# Binding an arginine-rich helical surface of a DUF5667 protein

One arginine stands at the center of this site, with binder carboxylates pairing with its charge and a binder tyrosine lying against it. It belongs to a DUF5667 domain-containing protein from an unclassified member of the Gemmatimonadota, and the sequence shown may be just one domain of that protein.

Target: MRCLAVLCCVAATVAGAQQPTPPPSPPPPDSARAESALASPPPPTPEQKRFVDGLRTATRGIAQLKDGLNRVTRTQSTGDSVSRRRAGRLLVGLCGSARAFMARGRPYMKPAVYEDSIRLKARRLTAQMDSLIAYMAVCEQTASATPAPVAGELNKRMKSYDAVLREFRLAVGLPVKADSAQTARRQ

Starting design, a 67-residue minibinder: MDPEERRRRFERYAQYMGISGDPTPEDLEAFREIARALDAAPDRDDPRYKAAKERLYDLFLDMQDRR

This is the structural model for those sequences.
């Protein structure tokens, strides 16, 4: 007798093209992980897609900075001047890269492409991103001399940014991770 | 991984970390081993992935010290 169960296995991974050989280190907080209950919004407009694409670009830079901050902290904890200099140089580079990625993505993020409460959340998100971009310039100029205070301020500012990012993603049905460590590691 | 792909992958990591400068052949060989270890790990929580990531930071810090 013929068993057709084998044909059911043809569902092999057409979705697998979105699986898991992601680029090294800084994948975004996963736009591809839209399996949450919040994953079924109406289709975005072309302008809204540009907003989200810009956000994805900026998020790659922020995610790499978050990952690198842990290493900066460990490097400077040794306490000698060589370790502090190494941590400062790493932090300058991380801030410069994050600033470049955000500057590339930010111009596409126009809150007016949304309406009502989503527009308000988009405005808060872009305001916090603009604040981060401004601080990246401060980081680039000061982290060599004072890496520990700069890293501490970055952690604080990133928590504020993450809060507004989470609210925006919930509002538009993008994936949200409750585990910020998971988000950083995907990047 | 062919040498051109290895070089481009190295440059992408350097871009993400804001590092400039030309790697030595020894740097690119160390990177090849690091990249292989990153790729072999099943996920980012695996101790092998974490160890390879630390070696990547070490490689770039050592490069910066030489500049």
């Amino acid at each position: 007798m013929r068993c057709l169960a084998v044909l059911c296995c043809v569902a092999a991974t057409v979705a697998g093209a979105q699986q898991p050989t992601p680029p090294p280190s800084p994948p975004p907080p996963d736009s591809a992980r839209a399996e949450s209950a919040l994953a079924s919004p109406p289709p975005p407009t072309p302008e809204q897609k540009r907003f989200v694409d810009g956000l994805r670009t900026a998020t790659r830079g922020i995610a790499q900075l978050k990952d690198g901050l842990n290493r900066v902290t460990r490097t400077q904890s040794t306490g000698d001047s060589v370790s502090r200099r190494r941590a400062g140089r790493l932090l300058v580079g991380l801030c410069g890269s994050a600033r470049a990625f955000m500057a590339r993505g930010r111009p596409y993020m126009k809150p007016a492409v949304y309406e009502d409460s989503i527009r308000l959340k988009a405005r808060r998100l872009t305001a916090q991103m603009d604040s981060l971009i401004a601080y990246m310039a401060v980081c680039e100029q000061t982290a060599s001399a004072t890496p520990a205070p700069v890293a501490g301020e970055l952690n604080k500012r990133m928590k504020s940014y993450d809060a507004v990012l989470r609210e925006f993603r919930l509002a538009v049905g993008l994936p949200v991770k409750a585990d910020s460590a998971q988000t950083a590691r995907r990047q | 991984m062919d040498p051109e792909e290895r070089r481009r992958r190295f440059e992408r990591y350097a871009q993400y970390m804001g590092i400039s400068g030309d790697p030595t052949p020894e740097d690119l060989e160390a990177f090849r081993e690091i990249a292989r270890a990153l790729d072999a790990a099943p996920d980012r929580d695996d101790p092998r992935y974490k160890a390879a990531k630390e070696r990547l930071y070490d490689l770039f810090l050592d490069m910066q010290d030489r500049r």

All structures and effects on binding described here are computed by a model, not measured.

The central arginine is target R71. From binder helix 3, E54 and D58 form salt bridges with it and Y57 rests against it. Along the same helix, binder K53 pairs with target D67, while binder L61, D62 and D65 gather around target R86. Binder helix 1 meets a neighboring patch around target S97 and F101. Each variant is made from, and compared with, the parent sequence, meaning the best design up to that point.

## The periphery

R9→Y + R67→Y ranks lower than the parent sequence. Binder R9, in helix 1, has no consistent contact with the target, and binder R67, at the C terminus, only brushes target R89. The new Y9 grazes target L4, Y67 stays just as loosely associated with R89, and the binder shifts on the target. Neither ring finds a substantial surface to cover, but such faint contacts do not explain the decline. Both arginines stay.

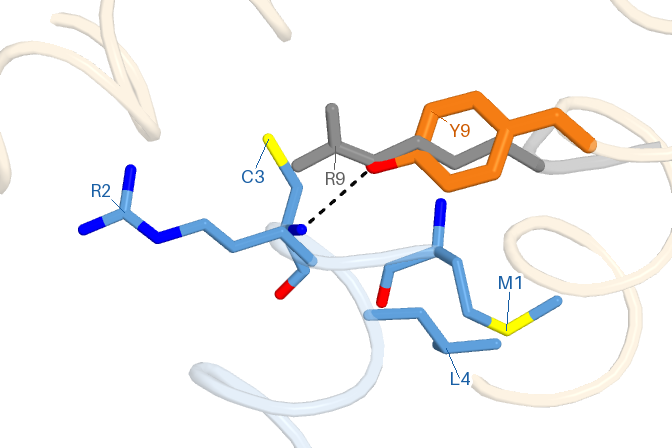
R9→Y near target M1 to L4, with the old binder laid onto the new pose, the old side chain in gray, the new one in orange and target residues in blue. Only one of the repeated predictions is pictured each time, with dashes for its possible hydrogen bonds; some don't hold up in repeat predictions, and the text doesn't count them.

## Around target R71 and F101

Y57→W is predicted to destabilize the complex severely. Binder Y57 lies against target G68, R71 and L90, and hydrogen-bonds to target Q64, D67 and the backbone of G68. With tryptophan, the model cannot place the binder reliably. A glycine in a helix leaves a shallow space for a ring to settle into, and the larger indole probably cannot fit there while reproducing tyrosine's hydrogen bonds.

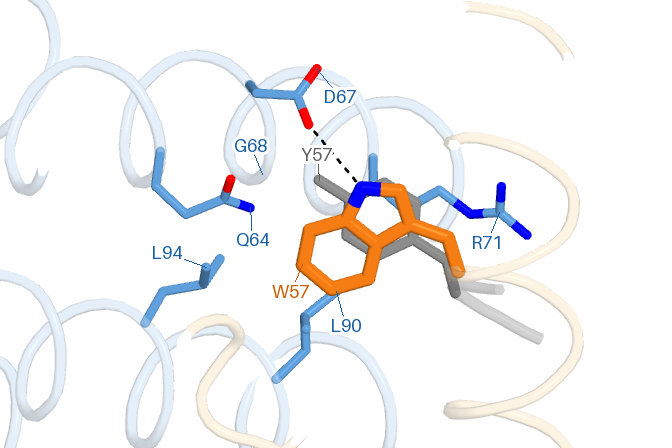
Y57→W among target Q64, D67, G68, R71, L90 and L94.

For Y13→N + D58→Y, the predicted effect is strongly negative. Binder Y13 in helix 1 makes no lasting target contact, whereas D58 forms a salt bridge with target R71. The variant has no dependable binding mode. Trading a carboxylate for a bulky neutral ring is a plausible cause, but losing Y13 could also disturb the binder's own fold.

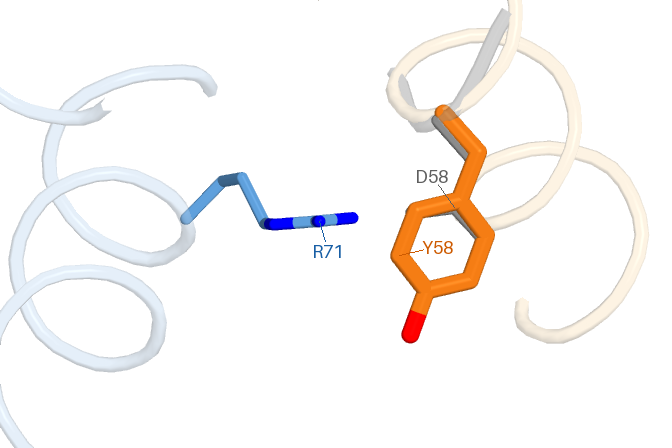
D58→Y beside target R71, with the variant laid onto the earlier design's pose.

Y16→M ranks about level with the parent sequence. Binder Y16, in helix 1, lies against target R60, Q64 and F101, and has a backbone hydrogen bond with target S97. Methionine keeps all of this except the R60 contact. A flexible nonpolar chain apparently covers this patch about as well as a ring does. With no gain, Y16 is retained.

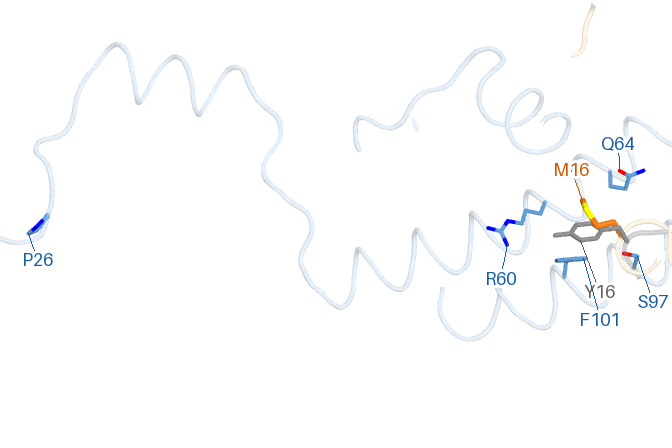
Y16→M with target P26, R60, Q64, S97 and F101.

D58→E is expected to hurt badly. Binder D58 pairs with target R71, and although glutamate carries the same charge, the variant yields no trustworthy complex. The only difference is an extra methylene group, which suggests that the carboxylate must sit at a particular distance from the helix. That reading also fits the earlier variant containing Y58.

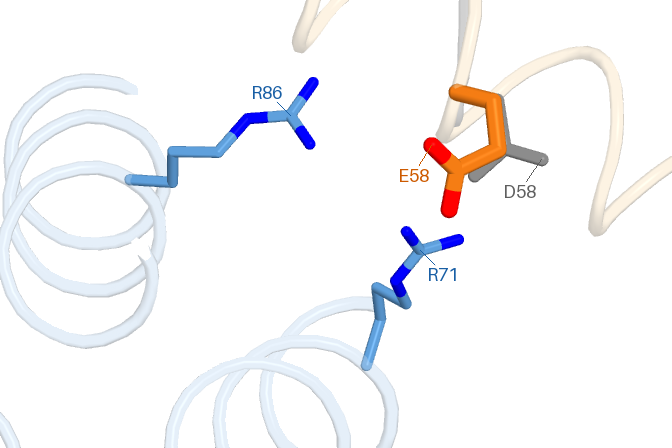
D58→E near target R71 and R86, with the variant laid onto the earlier design's pose.

Y16→N + D65→Y is expected to be a much weaker binder. In the parent sequence, Y16 covers target F101 and its neighbors, and D65, at the end of helix 3, forms a salt bridge with target R86. The variant's placement is uncertain. Asparagine is short and polar, so it may fail to cover the patch that methionine could, and tyrosine cannot replace the charge of D65. Either change could account for the result.

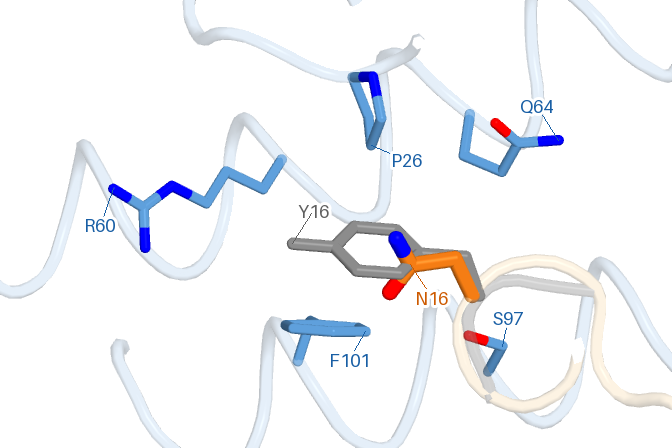
Y16→N with target P26, R60, Q64, S97 and F101, the variant laid onto the earlier design's pose.

## Helix 3, from target R89 to R74

Y49→L + Q64→L ranks far lower. Both binder positions are in helix 3: Y49 has no regular contact with the target, while binder Q64 has a backbone hydrogen bond with target R89. No convincing arrangement emerges for the variant. Leucine could in principle keep a backbone bond, so the contacts offer no clear explanation.

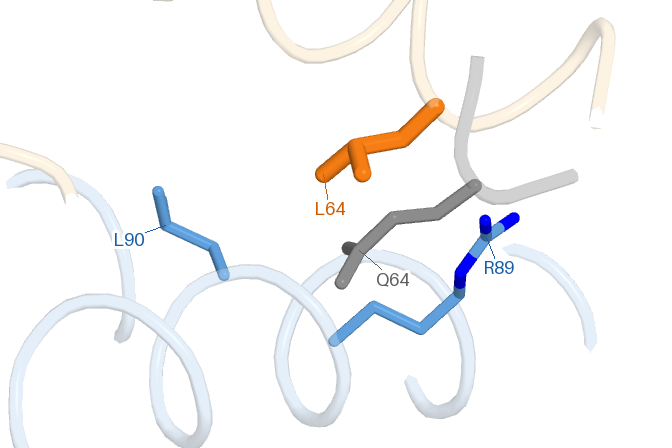
Binder Q64→L next to target R89 and L90.

The predicted effect of D58→E + L61→W is heavily negative. These binder residues are a helical turn apart, with D58 paired to target R71 and L61 resting on target R86. The model finds no secure position for the variant. Tryptophan may crowd the site, but D58→E causes a large drop alone, so we learn only that W61 does not rescue it.

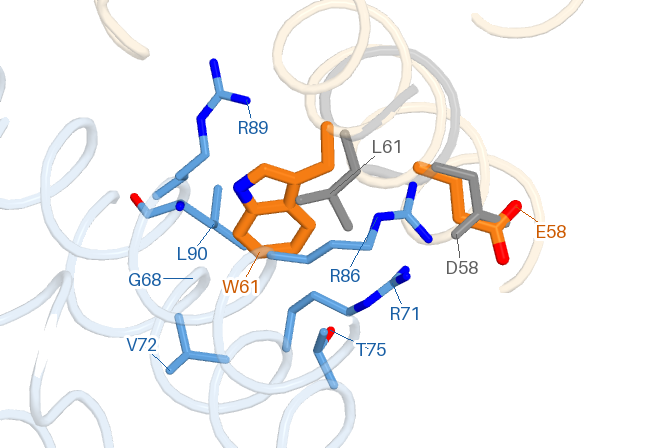
D58→E + L61→W near target R71, T75, R86, R89 and L90, with the variant laid onto the earlier design's pose.

L61→A is predicted to destabilize the complex greatly. Binder L61 leans on target R86, and with alanine the docking becomes unreliable. Arginine has a hydrocarbon stem as well as a charged tip, and a nonpolar side chain can shield that stem from water. Alanine is probably too short to do so.

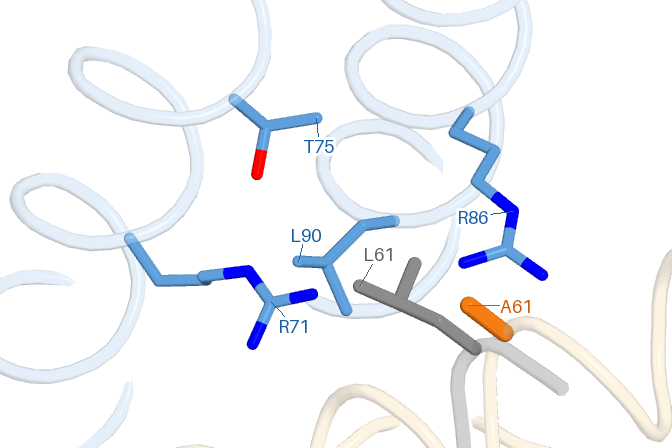
L61→A facing target R71, T75, R86 and L90.

E54→A + Y57→F is expected to hurt considerably. Binder E54 forms salt bridges with target R71 and R74, as well as a backbone hydrogen bond with R71. Binder Y57 contributes both its ring and its hydrogen bonds around target D67 and G68. The variant removes the carboxylate and the hydroxyl together, and its binding mode is left unresolved. These polar groups probably help position helix 3, though their separate contributions are unknown.

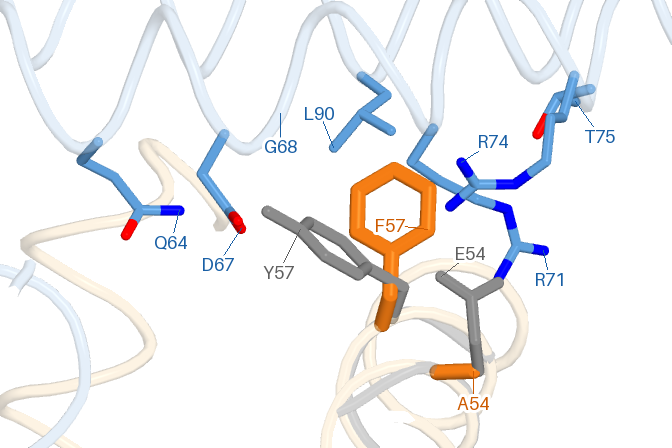
E54→A + Y57→F near target Q64, D67, G68, R71, R74 and L90, with the variant laid onto the earlier design's pose.

## Beside target L94 and L90

M17→R + R44→K is predicted to stabilize the complex. Binder M17, at the end of helix 1, only skims target Q64, G93, L94 and S97. R17 settles against target Q64 and L94, and its backbone hydrogen-bonds to that of L94. Meanwhile, binder loop residue R44 had rested on target R186, but K44 makes no persistent contact, and binder Y57 loses its hydrogen bond to target Q64.

The closer seating of position 17 is the likeliest source of the gain, with arginine's long stem serving as a packing surface. Neither substitution is tested alone, however, so this remains an inference. Both enter the parent sequence.

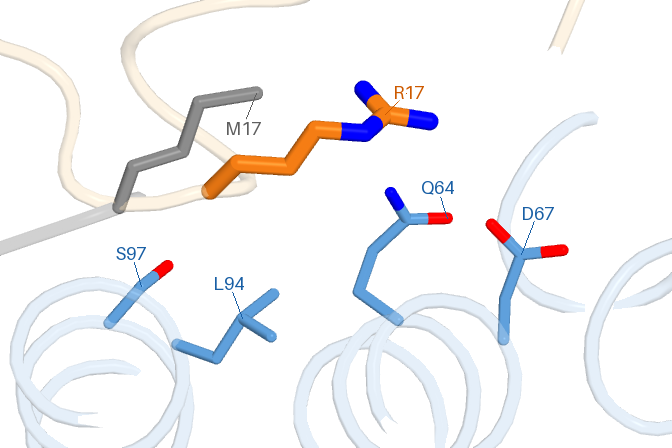
M17→R with target Q64, D67, L94 and S97.

L61→M is expected to be a stronger binder than this updated parent sequence. Binder L61 now lies against both target R86 and L90, and methionine touches the same residues, so new partners do not explain the gain. Its longer, unbranched chain may adapt better to the surface between them. This agrees with the alanine result, since the position seems to need nonpolar reach. M61 is carried forward.

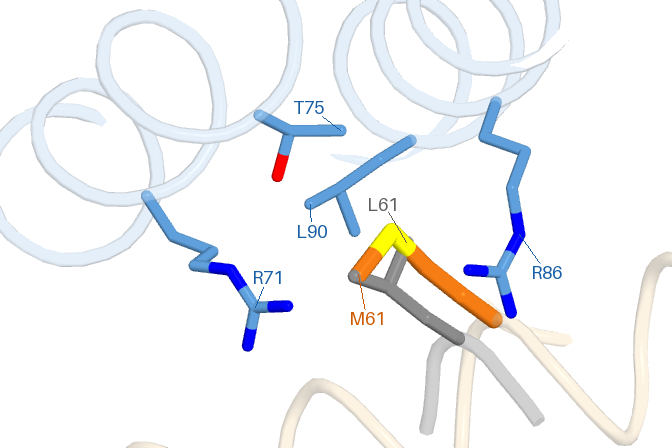
L61→M facing target R71, T75, R86 and L90.

## The loop after helix 1 and the ends of the helix 3 contact

G18→S ranks far below the parent sequence. Binder G18 sits in the loop just after helix 1, in light contact with target G93 and S97. With serine, the complex cannot be modelled with confidence. Glycine allows close approach and backbone angles that other residues disfavor, and either property may be needed here.

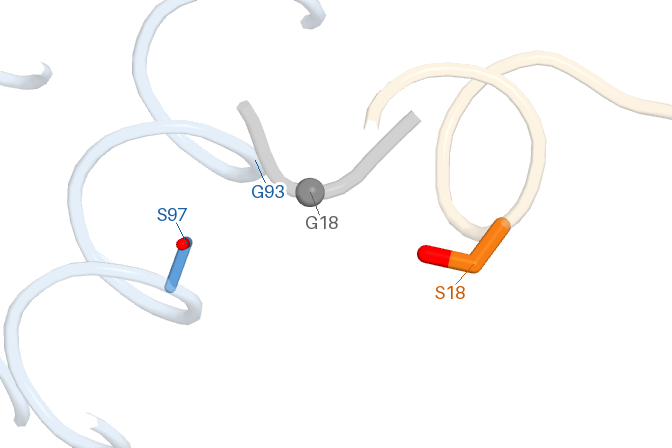
G18→S near target G93 and S97, with the variant laid onto the earlier design's pose.

E54→N + Q64→T is predicted to be strongly destabilizing. Binder E54 bridges target R71 and R74, and binder Q64 now lies against target R89 in addition to its backbone hydrogen bond. The variant has no well-defined placement. Asparagine, like alanine earlier, removes the charge at position 54, while β-branched threonine is less suited to a helix than glutamine. Both could contribute.

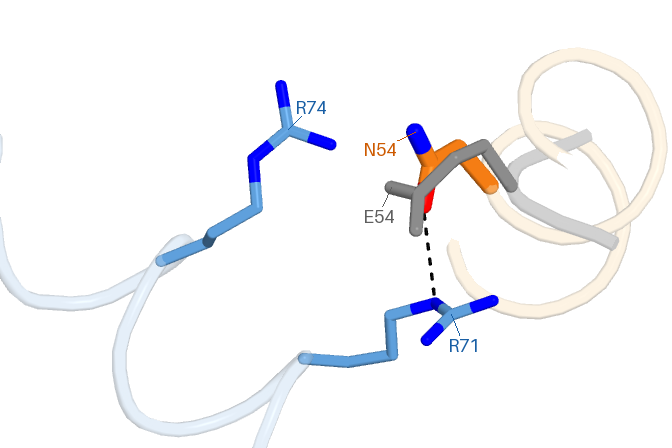
E54→N beside target R71 and R74.

For Q64→Y + R67→K, the predicted effect is sharply negative. Binder Q64 rests on target R89, and binder R67 brings a like charge close to that same arginine. The variant again gives no credible complex. Lysine keeps the positive charge, so it is unlikely to relieve any repulsion, and tyrosine may be too bulky. Every variant that replaces binder Q64 fares poorly, but each also carries another substitution.

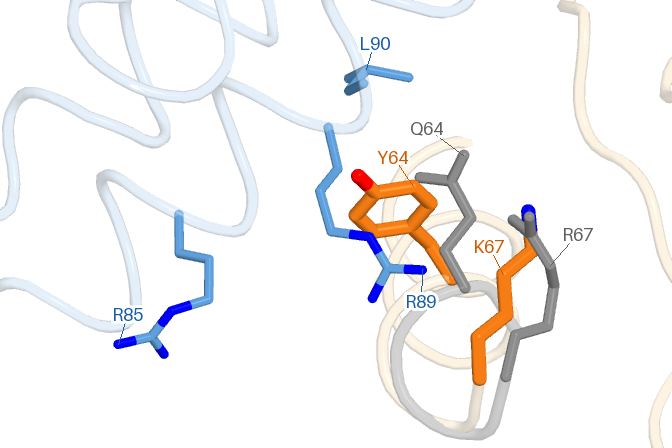
Binder Q64→Y + R67→K near target R85, R89 and L90, with the variant laid onto the earlier design's pose.

## What the target asks of a binder

The best design overall carries M17→R + R44→K + L61→M. It ranks far higher than the starting design, and its interface is predicted with confidence.

Final design: MDPEERRRRFERYAQYRGISGDPTPEDLEAFREIARALDAAPDKDDPRYKAAKERLYDLFMDMQDRR

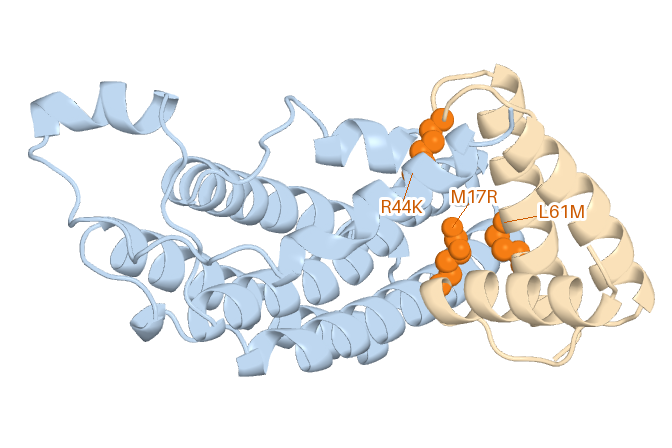
The whole final complex, with the target in pale blue, the binder in pale orange and the side chains that differ from the start as orange spheres.

The predictions favor a helix that meets the target's arginines with both charge and nonpolar surface. On the binder, they favor tyrosine at 57 over target G68, aspartate at 58 for target R71, and methionine at 61 against target R86 and L90. Binder E54 and D65 also appear worth keeping for their salt bridges, as does Q64 beside target R89, though the evidence comes only from paired substitutions. Binder K53 and D62 complete the charge pairing but are untested.

On the helix 1 side, the predictions favor tyrosine or methionine at binder position 16 over target F101, and glycine at 18. Arginine at 17, introduced together with K44, lies against target L94.

The changes they disfavor most clearly are tryptophan at 57, glutamate at 58, alanine at 61 and serine at 18. Several of these look conservative, so at this site a side chain's length and shape appear to matter as much as its chemical class.